Biochemist: Which surface of the target does the binder cover?

Structural biologist: A patch of helices, strand and loops on inositol-1-monophosphatase, partly nonpolar and bordered by charged side chains.

Biochemist: The target sequence is: MALRSALINVIFKAASKAARRMMRDFGEAENLQVSRKGAADFVSQADLSAERTLRDELEYARPGWNMILEESGHIKGESSDAPTWIIDPLDGTTNFLHGIPHFAISIAVLDNKKLTAAGILDPIRDEFFFAELGKGAYLNDRRIRVSSRKQVESALFATGIPFLGRTTSEQERIFINQLNHVMPKCSGIRRFGSAALDLAWVAAGRYDGFWEHGLQQWDIAAGALIVREAGGFVSDFSSRDTVLQTGNIVAANGGLHVPLLKMLREGEKA

The starting minibinder, our first template, is: SEEEDRRETVELLFEAMEIFLRHHLKGDNFQDPIEEVREIFQDFKEALGIDEFQERFEKFIERMIELRNQ

Co-folded model of the target and the binder:
């Protein structure tokens, strides 16, 4: 891959343009910590600005495609058969608002019910993770693969912790039970606050696996394709390929996916 | 029971391998995904002593190759 495809270049250019404004806004995070008006009111002005930039750039580059965006929702293109952009303009909004330098832009393409292209840009680390169906996964210009660790005792897993207003009491109980089954058996668990980067880091072999409950499709879509193209395994907790619909995801290298899934399923039974 | 746990592990393994191979059906190179799945199956076979599932595995691979050719 001396050359990125035209589509990957479109994704990178759009994400890069949004990231430039976003990095200025991040430097002024104190000014963005305005009054909080309710539990659902975590959306910052930076998120809205990034979304507008991405929407404009992607529409210009690919007129008539459908879009699914975190803030604007579903935007119809020329037909239901046209490809669909799935966009999370700022994954890690809580980190952003608190000045924690760990967040990303996530863009995926859905075409004929398949994820066909994806990009996740980490503007803090200047890392662009991308993949196209059948073409492998990359970090900048280097091919990436999931890790080869096979023993749970040496595994580093990532997860997201449910919080008030986003999950049910039942989902919270299940998460605690799952943590009870995973935590004592592995080398460590990380919870850094960005599902897109957690998935990208599984794909890059930095994590050995990842699980989270209750995500939206724009949180999952790009990372799921990138993990799979890196040779990783992705399913929901019922071992089905319905992660975009359920919002529940397990991603790992091939040797650890079943062991991780078993531990998580034991937590669901309790 | 230990036998029920072993059976659950085997079923999850075949489900995971199928999802993985179905993702790669239309890729340019199907042999590399198959080899990865073979390695994973061998690791589980050695760890769990599931030699009895070898014939099931070979039929699974044949079925996936047939799906690719459709």

Structural biologist: The binder has 70 residues, so every higher number here belongs to the target. All structures and outcomes are computed, and none has experimental backing.

Biochemist: Binder His23, in the first helix, rests on target Arg228 and hydrogen-bonds to Glu229. How does His23→Gln change affinity?

Structural biologist: It probably lowers it, so the template stays. Gln hydrogen-bonds to Arg228 and Asp241, but those bonds apparently don't make up for losing the ring and the Glu229 link.

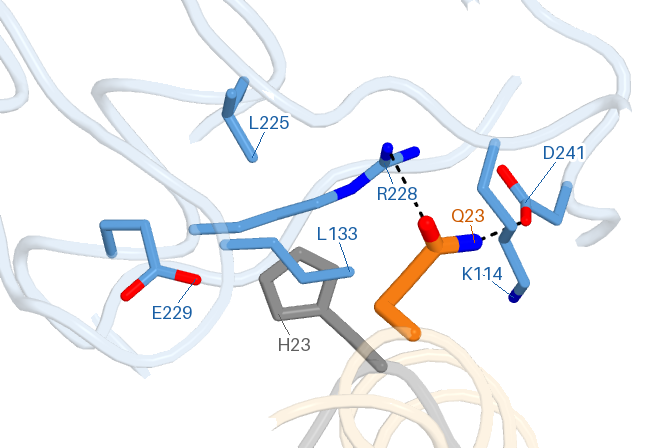
His23→Gln near Arg228, Glu229 and Asp241, with the old side chain gray, the new one orange and target residues blue. Here and below, any dashes link polar atoms that lie close in one sampled model; the description keeps to bonds found in a majority of the models.

Biochemist: Glu15, in the same helix, lies against target Ser239. What does Glu15→Asp do to binding strength?

Structural biologist: Predicted strength increases, and this becomes the template. Asp still touches Ser239, and binder Ala16 gains a backbone hydrogen bond to it. The shorter side chain may let the helix settle closer.

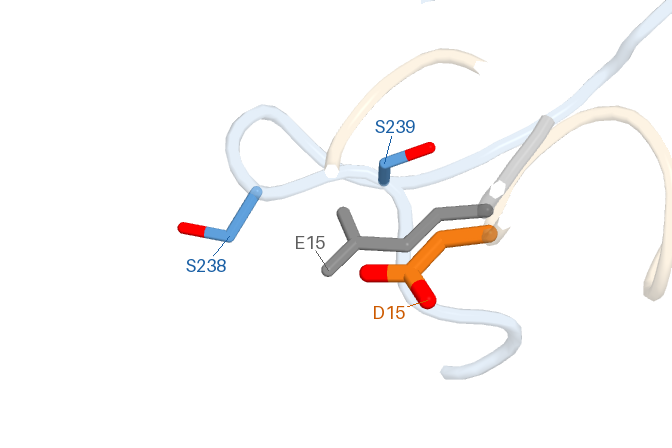
Glu15→Asp beside target Ser238 and Ser239.

Biochemist: Asp32, in the second helix, has no lasting target contact. Does Asp32→Glu damage the interface?

Structural biologist: No, binding likely holds, and we keep the template. Glu reaches Arg145, but an exposed salt bridge may barely repay the water it displaces.

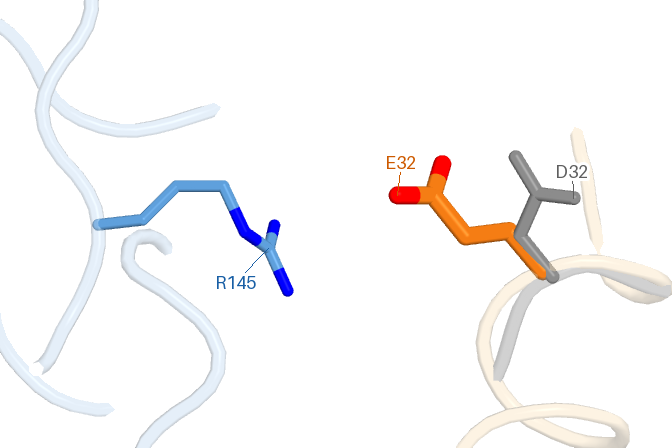
Asp32→Glu with target Arg145.

Biochemist: Consider Glu8→Ala, Phe20→His and Ile40→Glu together. Glu8 pairs with target Lys262, Arg265 and Lys269; Phe20 touches Gly231 and Phe233; Ile40 touches Phe233 and Gly254. How does affinity respond?

Structural biologist: It probably falls sharply. Ala8 loses the salt bridges, His20 hydrogen-bonds to the Gly232 backbone, and both His20 and Glu40 sit against Phe233. Polar groups may suit that nonpolar ring poorly, though no single swap can be blamed.

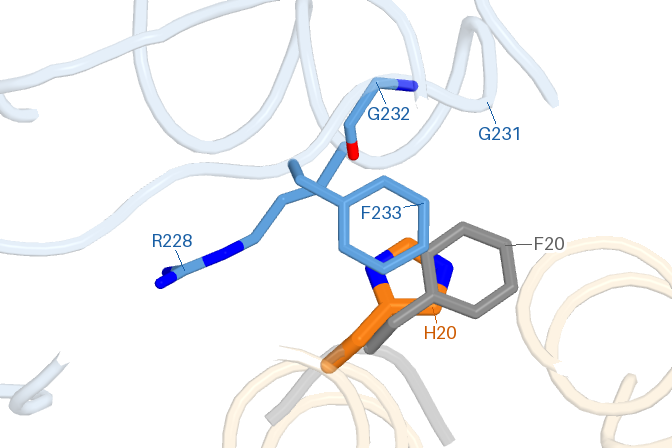
Phe20→His near target Gly231, Gly232 and Phe233.

Biochemist: Ile19 lies on target Arg240 and Asp241. What about Ile19→Leu with Phe20→Met and Ile40→Pro, both beside Phe233?

Structural biologist: Predicted binding strength drops steeply. Leu19 adds Ser235 and Met20 keeps its neighbors, but Pro40 loses Phe233, and Ala16 loses its bond to Ser239. Proline may also distort the second helix.

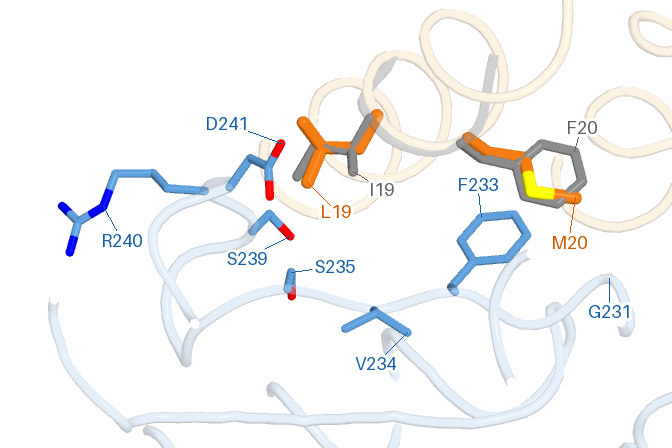
Ile19→Leu and Phe20→Met near target Phe233, Ser235, Arg240 and Asp241.

Biochemist: Phe44, in the second helix, covers target Val258 and Pro259. Is Phe44→Arg harmful alongside Glu8→Ile and Phe20→Tyr?

Structural biologist: Yes, binding likely suffers badly. Tyr20 keeps the old contacts and adds Gly232, but Ile8 only grazes Arg265, and Arg44 scarcely reaches Pro259. Uncovering that hydrophobic patch is one plausible cost.

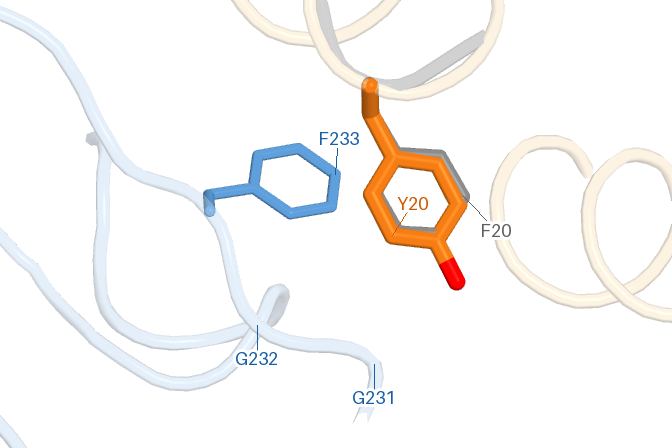
Phe20→Tyr against target Gly231, Gly232 and Phe233.

Biochemist: Glu18 in the first helix, Asn29 in the loop and Pro33 in the second helix make no steady target contacts. How do Glu18→Asp, Asn29→Leu and Pro33→Arg change affinity?

Structural biologist: They probably raise it, and all enter the template. Asp18 stays clear of the target, Leu29 brushes Gly134, Gly136 and Arg143, and Arg33 hydrogen-bonds to the Glu229 backbone despite the positive Arg143 and Arg145 nearby. Binder His24 and Asp28 gain bonds to the backbones of Arg228 and Gly134, so the loop region may sit better. The credit can't be divided.

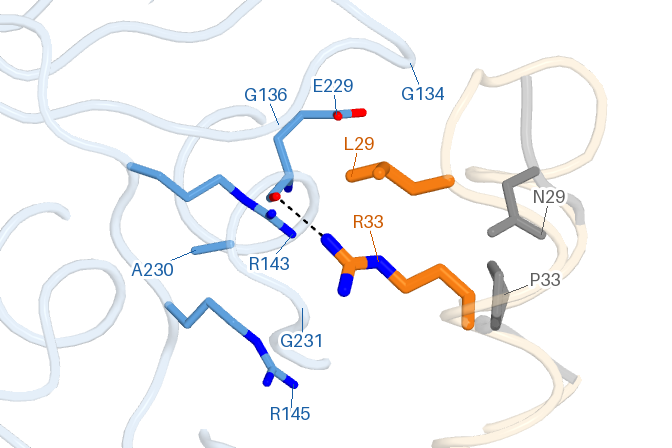
Pro33→Arg and Asn29→Leu near target Gly134, Arg143, Arg145 and Glu229.

Biochemist: Asp15 now only skims Ser239. What is the impact of the reversal, Asp15→Glu?

Structural biologist: Predicted strength is essentially unaffected, so Asp stays. Glu hydrogen-bonds to Ser239, while binder Leu12 and Ala16 lose their backbone bonds to it. These may offset each other, and Asp's earlier advantage seems to depend on context.

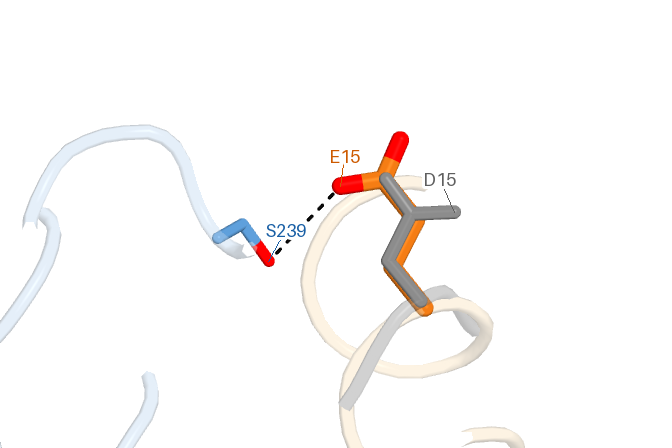
Asp15→Glu beside target Ser239.

Biochemist: Glu8 now contacts Lys262 and Arg265, His23 touches Leu133, Arg228 and Glu229, and loop residue Gly27 grazes Gly134. Do Glu8→Lys, His23→Gln and Gly27→Ala hurt?

Structural biologist: Yes, binding likely suffers greatly. Ala27 rests on Gly134, but Gln23 keeps only Arg228, and Lys8 approaches the positive Lys269. Gln23 was unfavorable alone, and repulsion may compound that.

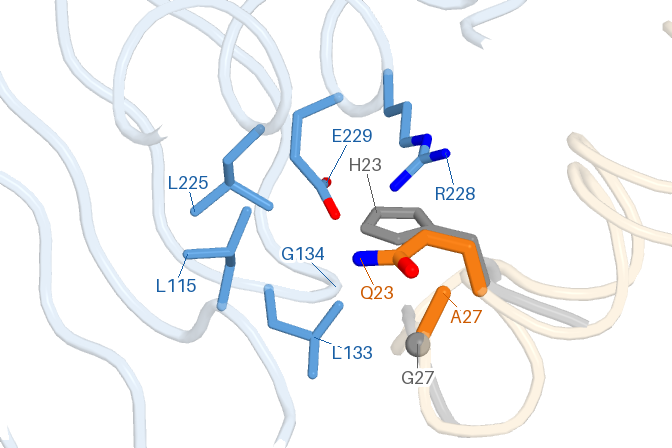
His23→Gln and Gly27→Ala near target Leu133, Gly134, Arg228 and Glu229.

Biochemist: How does Ile40→Val alone, trimming the side chain on Phe233 and Gly254, change affinity?

Structural biologist: It probably leaves it unchanged, and Ile stays. Val keeps Gly254 but loses Phe233, while binder Phe44 picks up Gly255. Ile40's contact with that ring therefore looks dispensable.

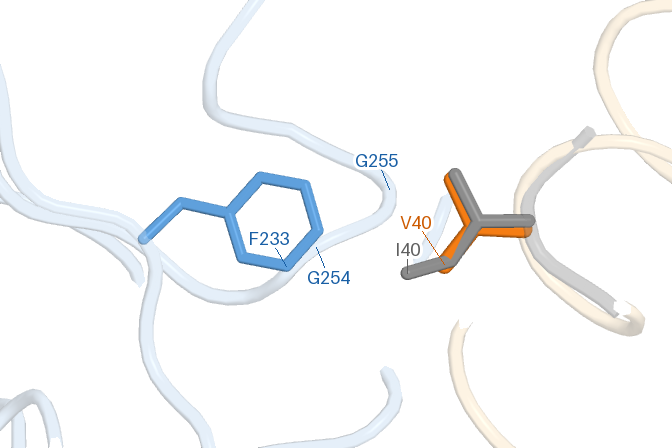
Ile40→Val near target Phe233, Gly254 and Gly255.

Biochemist: Leu29 lightly touches Gly134, Gly136 and Arg143. What does Leu29→Phe do?

Structural biologist: Modelled strength is about the same, so we keep Leu. Phe lies against Lys135, Gly136 and Arg143, but Arg33 loses its Glu229 bond, perhaps canceling any gain.

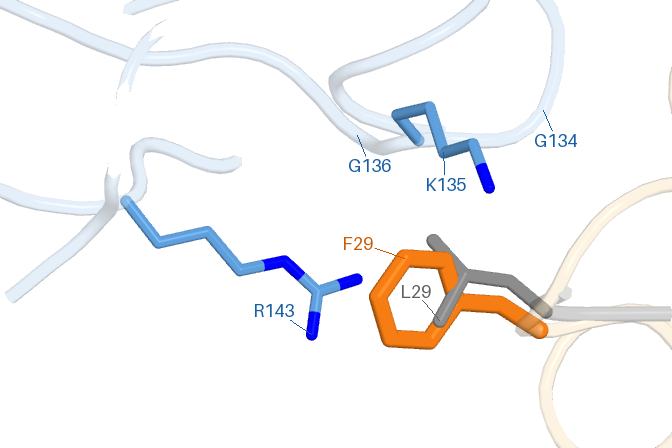
Leu29→Phe near target Lys135, Gly136 and Arg143.

Biochemist: Does Glu8→Trp, giving up the salt bridge to Arg265, damage the interface?

Structural biologist: No, binding likely holds, though Glu stays. Trp lies along Lys262 and Arg265, whose long, positive side chains can suit an aromatic ring. An acid seems optional here.

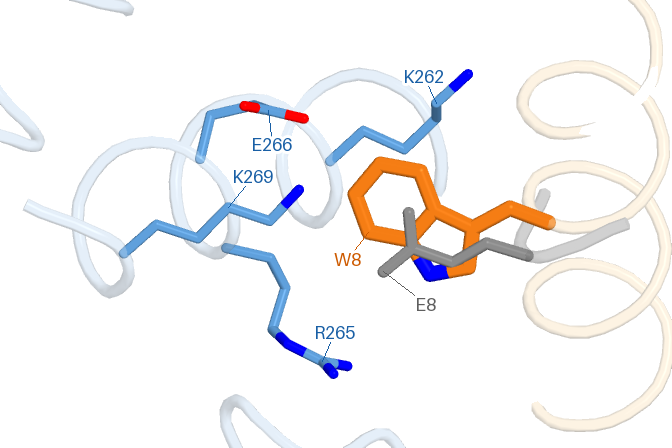
Glu8→Trp near target Lys262, Arg265 and Lys269.

Biochemist: How does His23→Trp, a larger ring by Leu133, Arg228 and Glu229, change affinity?

Structural biologist: It probably lowers it. Trp adds Leu115 and Leu225 but, like Gln, gives up the Glu229 hydrogen bond, which suggests that bond matters more than extra surface. The backbone bonds to Ser239 also vanish.

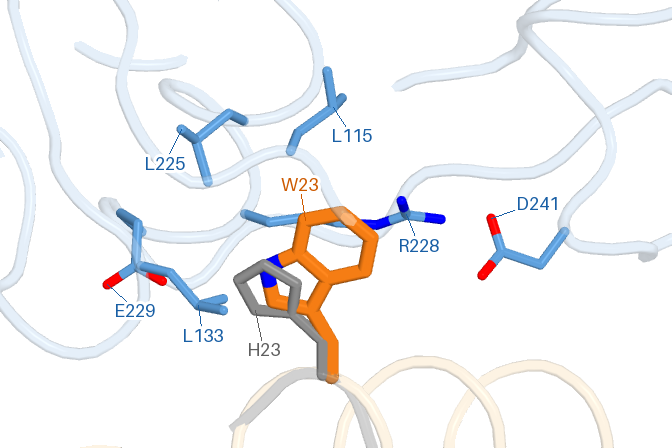
His23→Trp among target Leu115, Leu133, Leu225, Arg228 and Glu229.

Biochemist: Ala16 touches Phe233 and bonds to Ser239, Phe20 covers Gly231 through Phe233, and Glu36 in the second helix pairs with Arg145. What is the impact of Ala16→Ser, Phe20→Tyr and Glu36→Arg?

Structural biologist: Predicted strength decreases. Ser16 trades the Ser239 bond for one to His257, Tyr20 keeps the same neighbors, and Arg36 faces Arg145. Turning attraction into repulsion may contribute, though that swap isn't isolated.

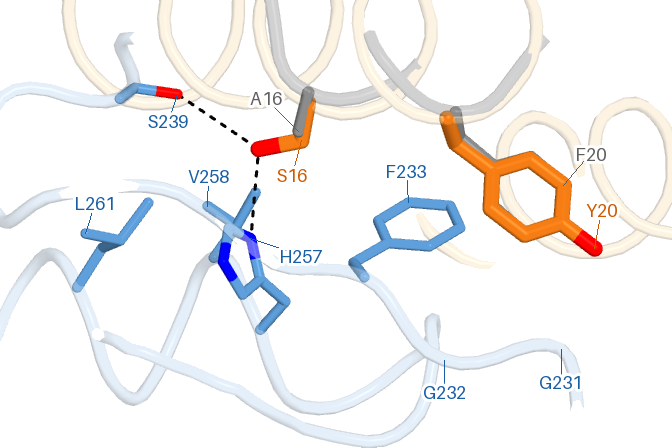
Phe20→Tyr and Ala16→Ser near target Phe233, Ser239 and His257.

Biochemist: Arg33 bonds to the Glu229 backbone, close to Arg143 and Arg145. Does Arg33→Tyr do harm?

Structural biologist: No, binding likely holds, and Arg stays. Tyr keeps that bond, adds one to the Gly231 backbone and removes the like charge. The contacts don't explain why no gain follows.

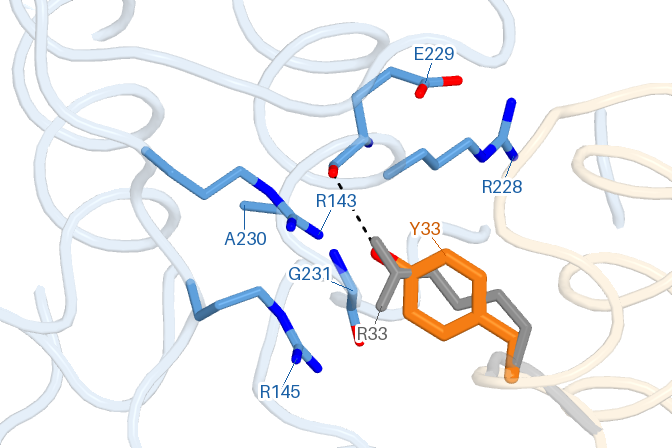
Arg33→Tyr near target Arg143, Arg145, Glu229 and Gly231.

Biochemist: How does affinity change with Ala16→Met by Phe233, Ile19→Val by Arg240 and Asp241, and Leu29→Glu by Arg143?

Structural biologist: It probably falls. Met16 reaches His257 and Val258, and Glu29 pairs with Arg143, but Val19 loses Arg240, and the backbone bonds to Ser239 disappear. The bulkier Met may shift the helix, though the effects can't be separated.

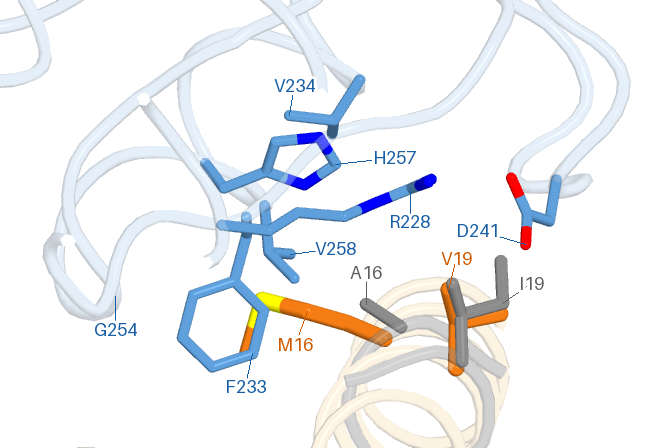
Ala16→Met and Ile19→Val near target Phe233, Asp241, His257 and Val258.

Biochemist: Which design comes out best?

Structural biologist: The template carrying Glu15→Asp, Glu18→Asp, Asn29→Leu and Pro33→Arg. It is predicted to bind far better than the start, with a confidently modelled interface.

Its sequence is: SEEEDRRETVELLFDAMDIFLRHHLKGDLFQDRIEEVREIFQDFKEALGIDEFQERFEKFIERMIELRNQ

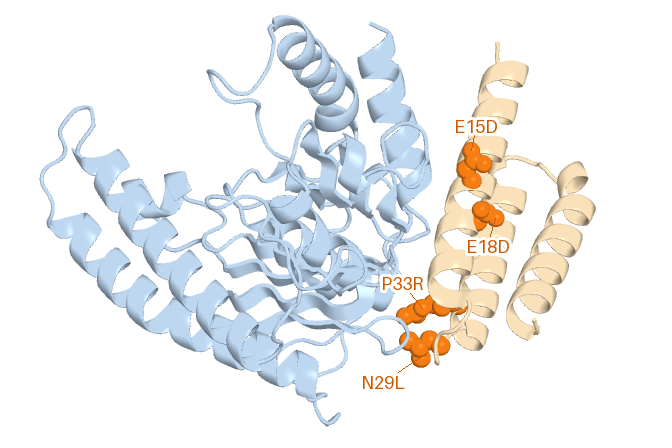
The final complex, with the target pale blue, the binder pale orange and side chains that differ from the start as orange spheres.

Biochemist: What does this target want from a binder?

Structural biologist: The predictions favor a nonpolar center, with binder Leu12, Leu13 and Phe44 around target Val258, and Ala16, Phe20 and Ile40 around Phe233. Ile19 covers Arg240 and Asp241, and Val can replace Ile40. Every candidate altering 16, 19, 20 or 44 fares worse, although each carries several swaps.

The clearest single preference is His23, bonded to Glu229, over Gln or Trp. At the edges, the predictions favor acids facing positive target residues, such as Asp5 by Lys262 and Glu36 by Arg145, and backbone hydrogen bonds around the binder's loop. They tolerate Glu or Trp at 8, Asp or Glu at 15, Leu or Phe at 29, and Arg or Tyr at 33. On the weaker evidence of combined swaps, they discourage charge in the nonpolar center, proline at 40, and positive side chains at 8 or 36.